The target was large ribosomal subunit protein uL6 from Bacillus subtilis.

Target sequence: SRVGKKLLEIPSDVTVTLNDNNTVAVKGPKGELTRTFHPDMEIKVEDNVLTVARPSDQKEHRALHGTTRSLLGNMVEGVSKGFERGLELVGVGYRASKSGNKLVLNVGYSHPVEIVPEEGIEIEVPSQTKVVVKGTDKERVGAIAANIRAVRSPEPYKGKGIRYEGEVVRRKEGKSAK

Starting antibody Fv, numbered sequentially along each chain: VH: QVQLQESGPGLVKPSETLSLTCTVSGFDEDIKIIHWVRQAPGKGLEWLGVIIGEDKPYYNTPFTSRLTISVDTSKNQFSLKLSSVTAADTAVYYCARMDDNQGSHWGQGTLVTVSS VL: EIVLTQSPDFQSVTPKEKVTITCRASQSVGTKLHWYQQKPDQSPKLLIKHATESVSGIPSRFSGSGSGTDFTLTINSLEAEDAATYYCQQYFNRIRTFGQGTKLEIK

Structure prediction before any mutation:
């Protein structure tokens, strides 16, 4: 089939608009996303069902088809439920706070590290050791969360640093204190 | 041009199963979305259910125990079965495509009378 | 279940008059609402889609407005052929519902 195997149902609180040049706007309670897709991909909306068709079964078209379907699905989920990624700070004196819209990280450097979120991204600090990145665009939420983690990646001995919530940090065995 | 045609018996005895077929032609799409709607004589429109491609159908709440909607997409044939009918099920039955972009396409409707 | 309540149930009208029909939803449906016309002994016909959008082949005298819970179908200059029953229909969720209908007759 030239249409994807799984239907993408549009939630009741989401509206999908098809524009010129294969541009798709997706609006929901969390916001609106717009993206232009490869012109070979045929995108249709019927009765709250979003479909993507490819013009052939060639490898390139199959890859584009899968990517287009996945990105549209993420857009729908993002404007409906939203995406978020949690991080935690591990280490004595390591803390996060907000200054206006800025995330401020004190993680062992001589100066605090400040991160200003881009438009469409919200950074929450539920506690001094927890940070949550939220937004409608899955790729941007992931990228910002990765940038925050990279400020002080976990070190292998005590696991100090910034890690994703639930991340397993590989550790080396250290010397025992006597 | 999309065309829909309902067919089936016009008379059904009480307590039996009403069985209708909707034959669809002129669809260019791989996925077909077909609704069933009925209208008792002199009354308004009543939505019965929908089938989306070969997925699980969705039924109006009062009919969930008696209604079966199915599809043979290779033949473009959609089926409706309503069990345990009574005189209250006498109606004109329609199959329809309620397309958001190209308007609606309805069959002519078929009257089913439930009578002894 | 989303209930659609139309007003009026019935209206006797004079040609050339402006006619409005309302549809009120029991909860917000955004703009996911259609208007249908049904003439005697005919299948329903879509008049207005997505609350406000025109449909190809439908006379320009028909227009729709509203969003959320309150919707209006307007016939700007009624013609005799517009004698029919009019239904609103929501498609906000998988289970569709119709309003009870508004019958227009010519005086």
């Amino acid at each position: 089939s030239r249409v994807g195997k799984k239907l993408l149902e549009i939630p009741s609180d989401v509206t999908v608009t098809l524009n010129d040049n294969n541009t798709v706007a997706v609006k929901g309670p969390k916001g609106e996303l717009t993206r232009t897709f490869h012109p070979d991909m045929e995108i249709k909306v019927e009765d709250n069902v979003l479909t993507v068709a490819r013009p052939s079964d060639q490898k390139e078209h199959r890859a584009l088809h899968g990517t287009t379907r996945s990105l549209l699905g993420n857009m729908v989920e993002g404007v409906s439920k939203g995406f978020e990624r949690g991080l935690e700070l591990v280490g004595v004196g390591y803390r996060a706070s907000k200054s206006g819209n800025k995330l401020v990280l004190n993680v062992g450097y001589s100066h605090p590290v400040e991160i200003v979120p881009e438009e469409g991204i919200e950074i929450e600090v539920p506690s001094q050791t927890k940070v949550v990145v939220k937004g409608t665009d899955k790729e941007r939420v992931g990228a910002i969360a990765a940038n925050i983690r990279a400020v002080r990646s976990p070190e292998p001995y005590k696991g100090k640093g910034i890690r994703y919530e639930g991340e397993v940090v590989r550790r080396k065995e250290g010397k025992s204190a006597k | 041009q999309v065309q829909l045609q309902e067919s089936g018996p016009g008379l059904v005895k009480p307590s039996e199963t009403l069985s209708l077929t909707c034959t669809v032609s002129g669809f260019d799409e791989d996925i077909k979305i077909i609704h069933w709607v009925r209208q008792a004589p002199g009354k308004g429109l009543e939505w019965l259910g929908v089938i989306i491609g070969e997925d699980k159908p969705y039924y109006n709440t009062p009919f969930t125990s008696r209604l079966t909607i199915s599809v043979d997409t290779s033949k473009n044939q959609f089926s409706l079965k309503l069990s345990s009918v009574t005189a209250a099920d006498t109606a004109v039955y329609y199959c329809a495509r309620m397309d958001d972009n190209q308007g609606s396409h309805w069959g002519q409707g078929t009257l089913v009378t439930v009578s002894s | 279940e989303i209930v659609l309540t139309q007003s009026p149930d019935f209206q006797s009208v004079t040609p050339k008059e402006k006619v409005t029909i309302t549809c009120r939803a029991s909860q917000s449906v955004g703009t996911k609402l259609h208007w249908y016309q049904q003439k005697p002994d005919q299948s329903p016909k879509l008049l207005i889609k997505h609350a406000t959008e025109s449909v190809s082949g439908i006379p320009s005298r028909f227009s729709g407005s509203g969003s959320g819970t309150d919707f209006t179908l307007t016939i700007n200059s009624l013609e005799a052929e517009d004698a029919a029953t009019y239904y609103c229909q929501q498609y906000f969720n998988r289970i569709r519902t119709f309003g009870q209908g508004t019958k227009l007759e010519i005086k």

All structures and binding outcomes described here came from a structure prediction model, and none was measured in an assay.

Step 1 was VH E29D, in CDR-H1. The bottom line on E29D was improved predicted binding. Like the glutamate before it, VH Asp29 formed a salt bridge with target Lys44 while lying near the like charge of target Glu46. Elsewhere, VH Asp99 no longer sat close to Glu46, so the shorter acid may have allowed a fit with less repulsion. The variant became the parent sequence.

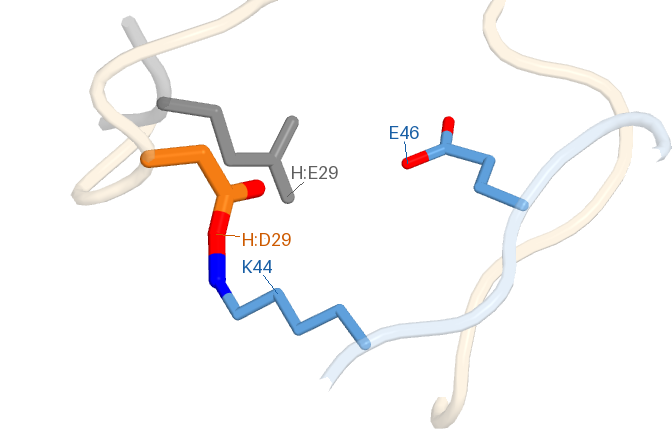
VH E29D beside target Lys44 and Glu46, with the old side chain in gray, the new one in orange and target residues in blue. Throughout, dashed lines are the polar contacts of just the one model drawn; only those that persist from model to model count as bonds in the text.

Step 2 was VL N93D, in CDR-L3. Taken alone, the variant was predicted to bind about as tightly as the parent sequence. VL Asn93 had only grazed target Ser12 and Asn48, and the aspartate made no lasting contact. Gains elsewhere, including a hydrogen bond from VH Tyr58 to target Glu9, may have been offset by the loss of VH Ile31 packing against target Leu7. The substitution was not kept.

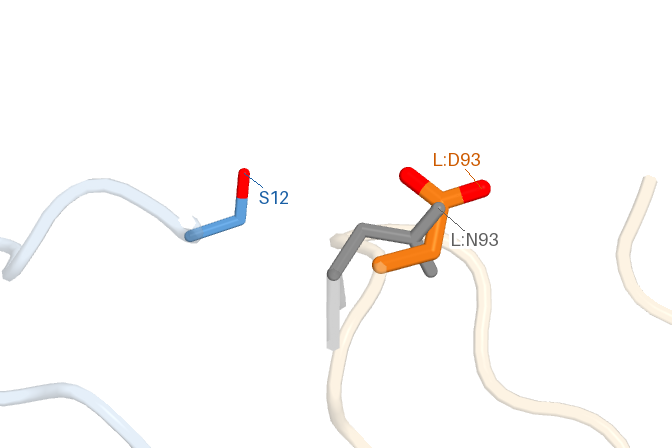
VL N93D, shown with target Ser12.

Step 3 was VH D29Q. Per the model, D29Q probably lowered affinity for the target. The neutral glutamine gave up the salt bridge to target Lys44 and found no other stable partner. VH Ile31 also left target Leu7, and the backbone hydrogen bond between VL Phe92 and target Ser12 disappeared. Attraction to Lys44 seemed to outweigh the cost of an acid near target Glu46, and VH Asp29 stayed.

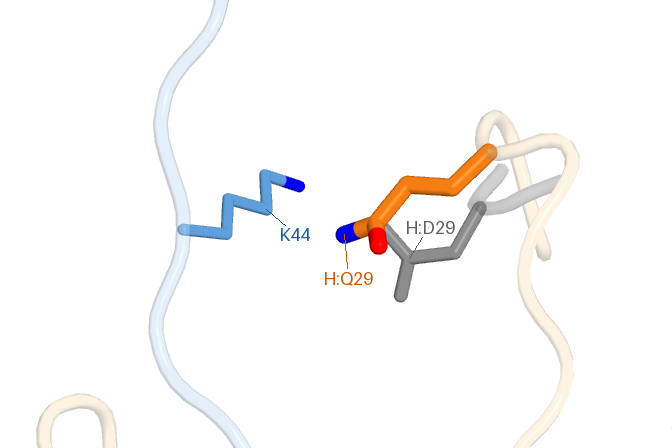
VH D29Q, shown with target Lys44.

Step 4 was VH R97Y, at the base of CDR-H3. The model said R97Y greatly weakened the interface. VH Arg97 had formed a salt bridge with target Glu46, despite lying near the positive charge of target Lys44 on the same strand. With tyrosine there, the antibody could not be placed on the target with confidence. Loss of the charge pair was a likely cause, and the arginine was retained.

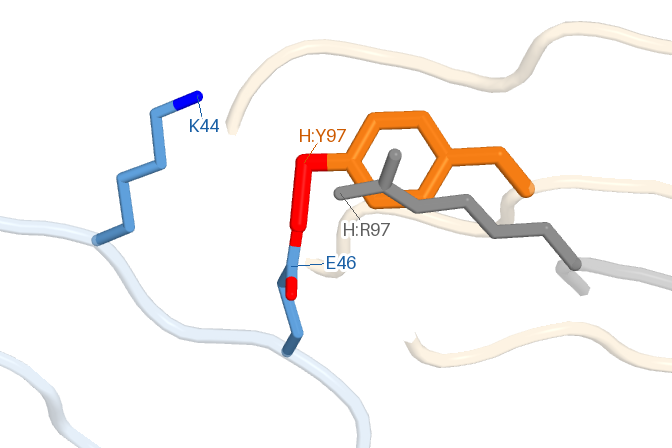
VH R97Y beside target Lys44 and Glu46.

Step 5 was VL G30I, in CDR-L1. Once G30I was made, the predicted interaction was strengthened. The glycine had made no steady contact, whereas VL Ile30 rested against target Asp13 and Thr15, where a loop runs into a strand. The branched side chain plausibly covered surface that glycine could not reach. In the other chain, VH Asp30 gained a hydrogen bond to target Ser1 and VH Asp100 met target Val45, although VH Asp99 was again near target Glu46. This variant became the parent sequence.

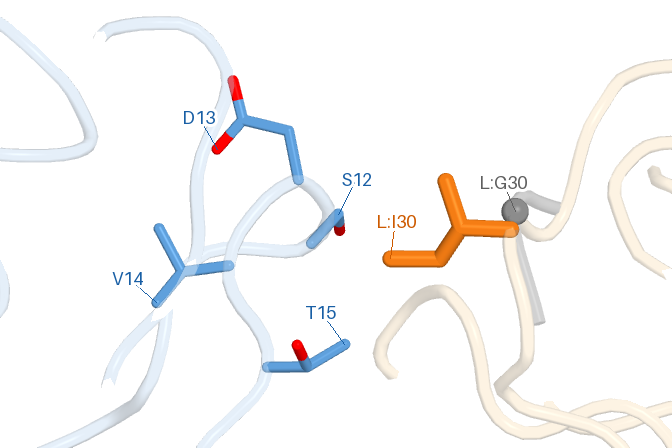
VL G30I with target Ser12, Asp13, Val14 and Thr15.

Step 6 was VL Y91R, in CDR-L3. Against the target, the variant was predicted to perform far worse than the parent sequence. The backbone hydrogen bond from this position to target Asn48 survived, but VL Ile30 lost target Asp13, VL Lys32 lost its bond to the backbone of target Pro11, and VH Asp100 left target Val45. New packing by VH Ile33, Ile52 and Tyr58 did not compensate. A long, charged side chain may have unsettled the neighboring CDR-L1, and Y91R was dropped.

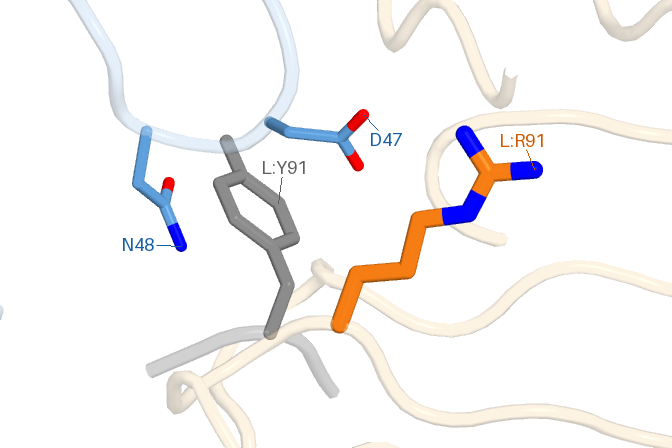
VL Y91R beside target Asp47 and Asn48.

Step 7 was VH I33P, in CDR-H1. The bottom line on I33P was much poorer predicted binding. VH Ile33 had lain against target Glu46 and Val49, on either side of a turn between strands, and the proline variant gave no reliable complex. Proline probably removed that packing and may also have distorted the antibody backbone. The parent sequence was unchanged.

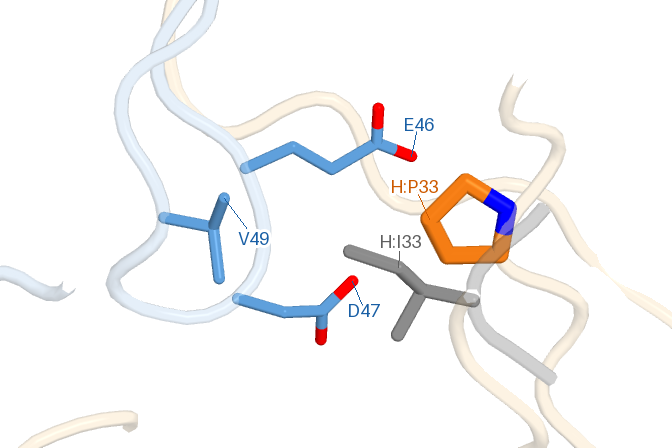
VH I33P with target Glu46, Asp47 and Val49.

Step 8 was VL H34Y, at the end of CDR-L1. Taken alone, the variant was expected to bind far less tightly than the parent sequence. VL His34 had only brushed target Asp47, yet with tyrosine the model found no convincing arrangement. So light a contact did not explain the size of the loss, though the larger ring may have lacked room. The histidine stayed.

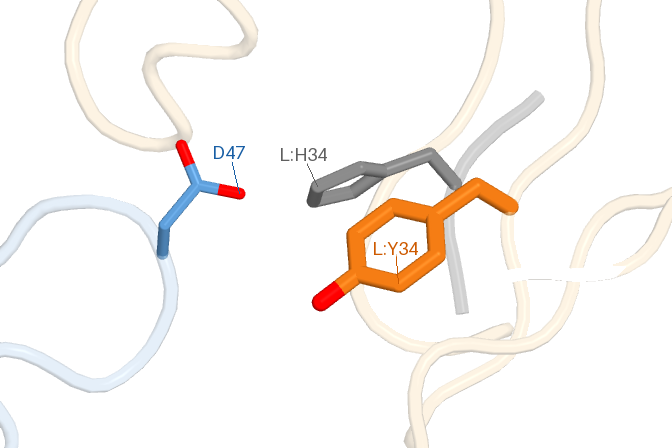
VL H34Y, shown with target Asp47.

Step 9 was VL Y91V. Per the model, Y91V probably reduced affinity. Valine kept the backbone hydrogen bond to target Asn48, but VL Lys32 lost its own bond to that residue. VL Ile30 came away from target Asp13 and VH Asp100 from target Val45, while VH Ile33 gained target Asp47. The small branched side chain apparently supported the surrounding contacts less well than tyrosine, and it was not kept.

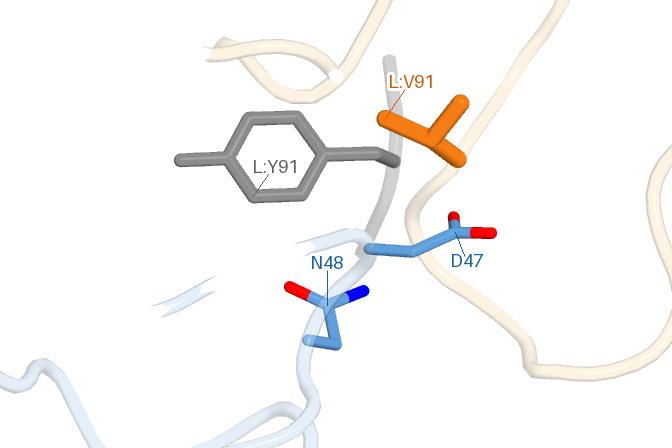
VL Y91V beside target Asp47 and Asn48.

Step 10 was VH R97E. The model said R97E severely weakened the interface. VH Arg97 had both packed against target Glu46 and paired with its charge, and the glutamate variant could not be positioned reliably. An acid here would presumably repel Glu46. Together with the tyrosine result, this suggested a need for positive charge at this position, and Arg97 remained.

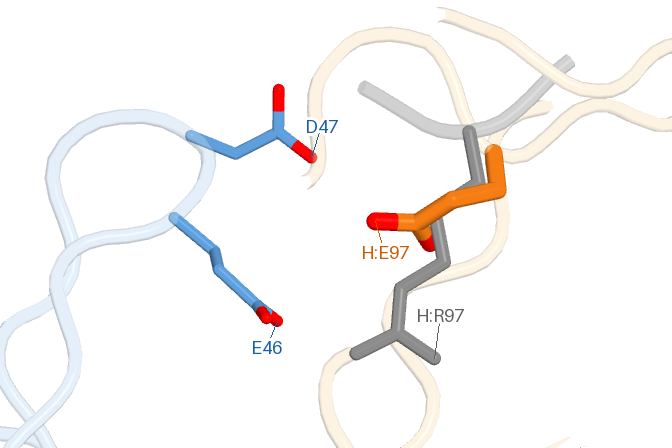
VH R97E beside target Glu46 and Asp47.

Step 11 was VL Y91T. Once Y91T was made, the modelled interaction was undermined. The backbone bond to target Asn48 again persisted, while the contacts of VL Ile30 with target Asp13, VL Lys32 with target Pro11 and VH Asp100 with target Val45 were lost. VH Lys56 gained a salt bridge to target Glu9 and VH Ile33 reached target Asp47, but a small polar residue seemed unable to stand in for tyrosine either. The parent sequence stood.

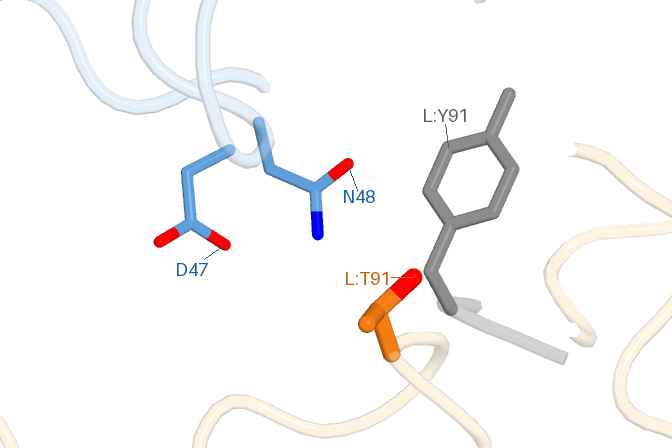
VL Y91T, shown with target Asp47 and Asn48.

Step 12 was VL N93L. Against the target, the variant performed far worse than the parent sequence in the prediction. No trustworthy complex emerged, which the faint contacts of VL Asn93 with target Ser12 and Asn48 did not account for. Since aspartate had been tolerated, a small polar side chain may have mattered for the shape of CDR-L3. The leucine was discarded.

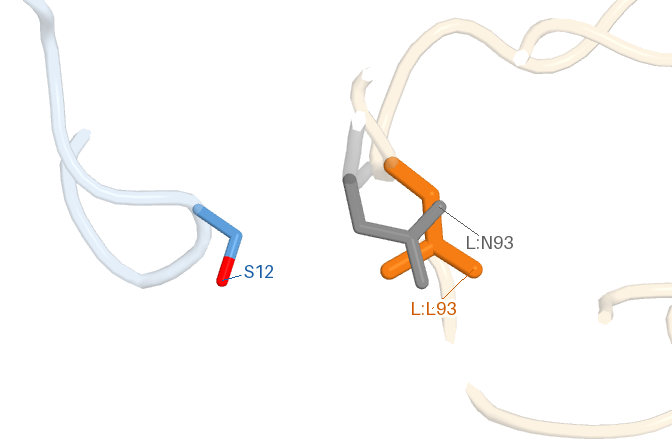
VL N93L beside target Ser12.

Step 13 was VH D30T, in CDR-H1. The bottom line on D30T was a large fall in predicted binding. VH Asp30 had been hydrogen-bonded to target Ser1, and with threonine the placement of the antibody became uncertain. That end of the target carries several basic residues, so the negative charge may have mattered beyond the hydrogen bond itself. The aspartate was retained.

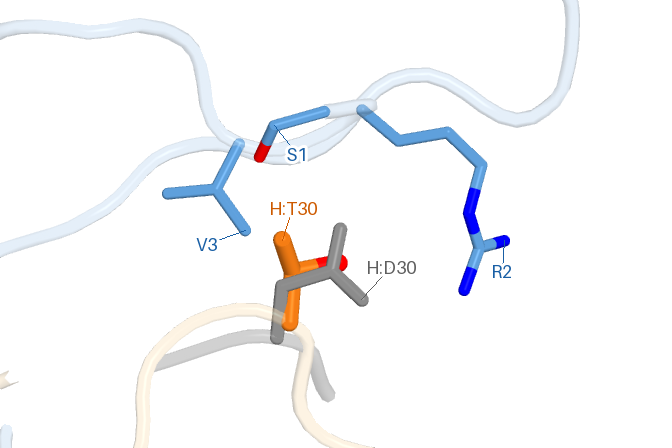
VH D30T laid onto the pose of the parent sequence, with target Ser1, Arg2 and Val3.

Step 14 was VH I33T. Taken alone, the variant was predicted to bind much less tightly than the parent sequence. Where isoleucine had packed against target Glu46 and Val49, threonine yielded no dependable binding geometry. Threonine keeps the branching of isoleucine but is smaller and polar, so this result and the proline one both pointed to a need for nonpolar bulk. VH Ile33 stayed.

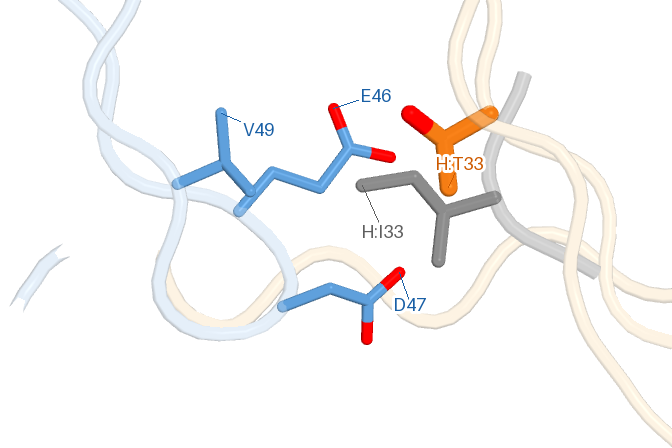
VH I33T with target Glu46, Asp47 and Val49.

Step 15 was VL Y91F. Per the model, Y91F probably lowered affinity. Phenylalanine preserved the ring and the backbone bond to target Asn48, and VH Ile33 gained target Asp47. However, VL Phe92 lost its backbone bond with target Ser12, VH Asp29 its salt bridge to target Lys44, and VH Asp100 its packing against target Val45. The tyrosine hydroxyl therefore seemed to matter, although no direct contact showed why. VL Tyr91 was kept.

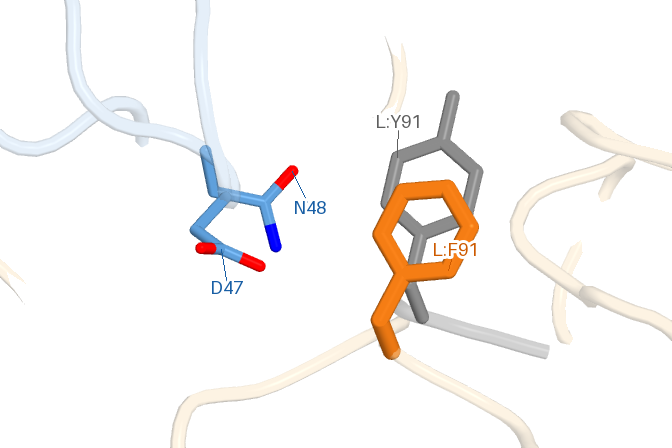
VL Y91F beside target Asp47 and Asn48.

Step 16 was VH D99H, in CDR-H3. The model said D99H strengthened the interface. VH Asp99 had placed a negative charge near target Glu46, whereas histidine packed against that residue, probably exchanging repulsion for a useful contact. VH Asp30 traded its bond to target Ser1 for a salt bridge with target Lys6, which VH Ile31 now also touched. VL His34 replaced VH His35 as a hydrogen-bond partner of target Asp47. VH Asp100 left target Val45, suggesting that this contact was dispensable. The variant became the parent sequence.

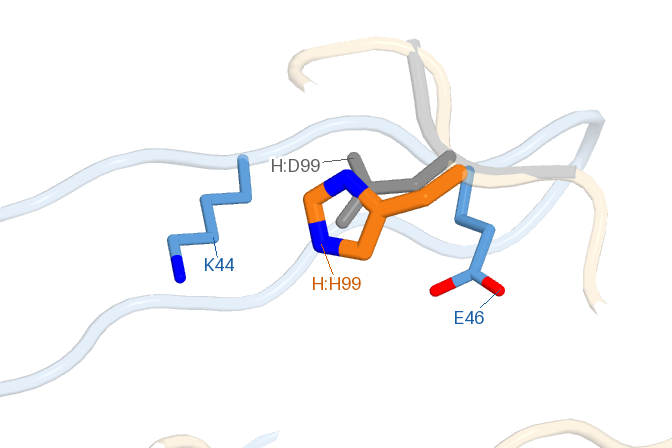
VH D99H, shown with target Lys44 and Glu46.

Step 17 was VL K32S, in CDR-L1. Against the target, the variant was predicted to perform far worse than the parent sequence. VL Lys32 had donated hydrogen bonds to the backbone of target Pro11, Ser12 and Val14 and also bonded to target Asn48, linking two target loops. The serine variant produced no credible complex, most likely because its short, uncharged side chain could not span that site. The lysine stayed.

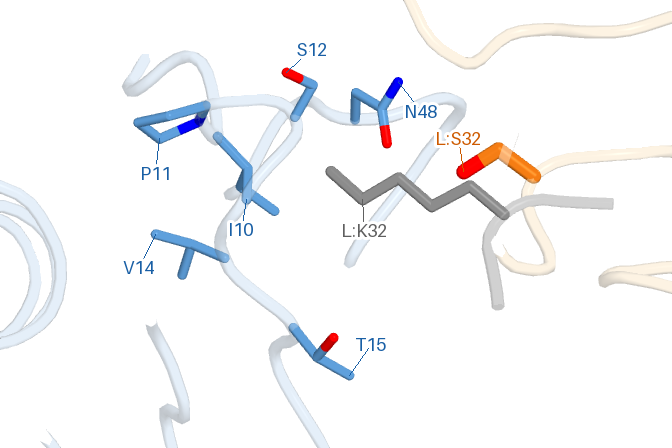
VL K32S with target Ile10, Pro11, Ser12, Val14, Thr15 and Asn48.

The best design of the series carried VH E29D, VL G30I and VH D99H. It ranked far above the start in predicted binding, and its interface was modelled with moderate confidence.

Final sequence: VH: QVQLQESGPGLVKPSETLSLTCTVSGFDDDIKIIHWVRQAPGKGLEWLGVIIGEDKPYYNTPFTSRLTISVDTSKNQFSLKLSSVTAADTAVYYCARMHDNQGSHWGQGTLVTVSS VL: EIVLTQSPDFQSVTPKEKVTITCRASQSVITKLHWYQQKPDQSPKLLIKHATESVSGIPSRFSGSGSGTDFTLTINSLEAEDAATYYCQQYFNRIRTFGQGTKLEIK

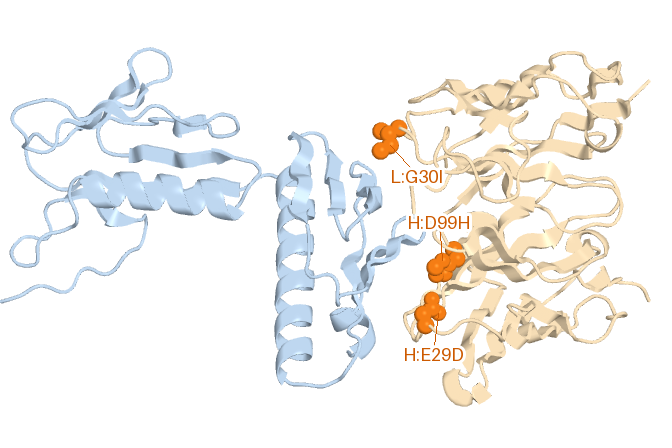
The whole final complex, with the target in pale blue, the antibody in pale orange and the side chains that differ from the start as orange spheres.

Overall, the predictions favored a binder that met the acidic turn around target Glu46 and Asp47 with positive or neutral side chains. VH Arg97 and VL Arg96 supplied the salt bridges, histidine suited VH position 99 better than an acid, and VH Ile33 provided nonpolar packing against target Glu46 and Val49. Along target residues 9 to 15, the favored arrangement had VL Lys32 bonding to the loop backbone, VL Ile30 and Phe92 covering the surface, and VL Arg94 pairing with target Glu9. VL position 91, beside target Asn48, preferred tyrosine to every replacement tried.

Acids were favored where the target was basic. VH Asp30 paired with target Lys6, next to the packing of VH Ile31 on target Val3 and Leu7. Aspartate also ranked best at VH position 29, although its bridge to target Lys44 was not among the contacts of the final model. The predictions argued against neutralizing these two acids, removing the positive charge of VH Arg97 or VL Lys32, or replacing VH Ile33 with proline or threonine. They also disfavored tyrosine at VL position 34 and leucine at VL position 93, where the original residues had seemed to do little at the interface.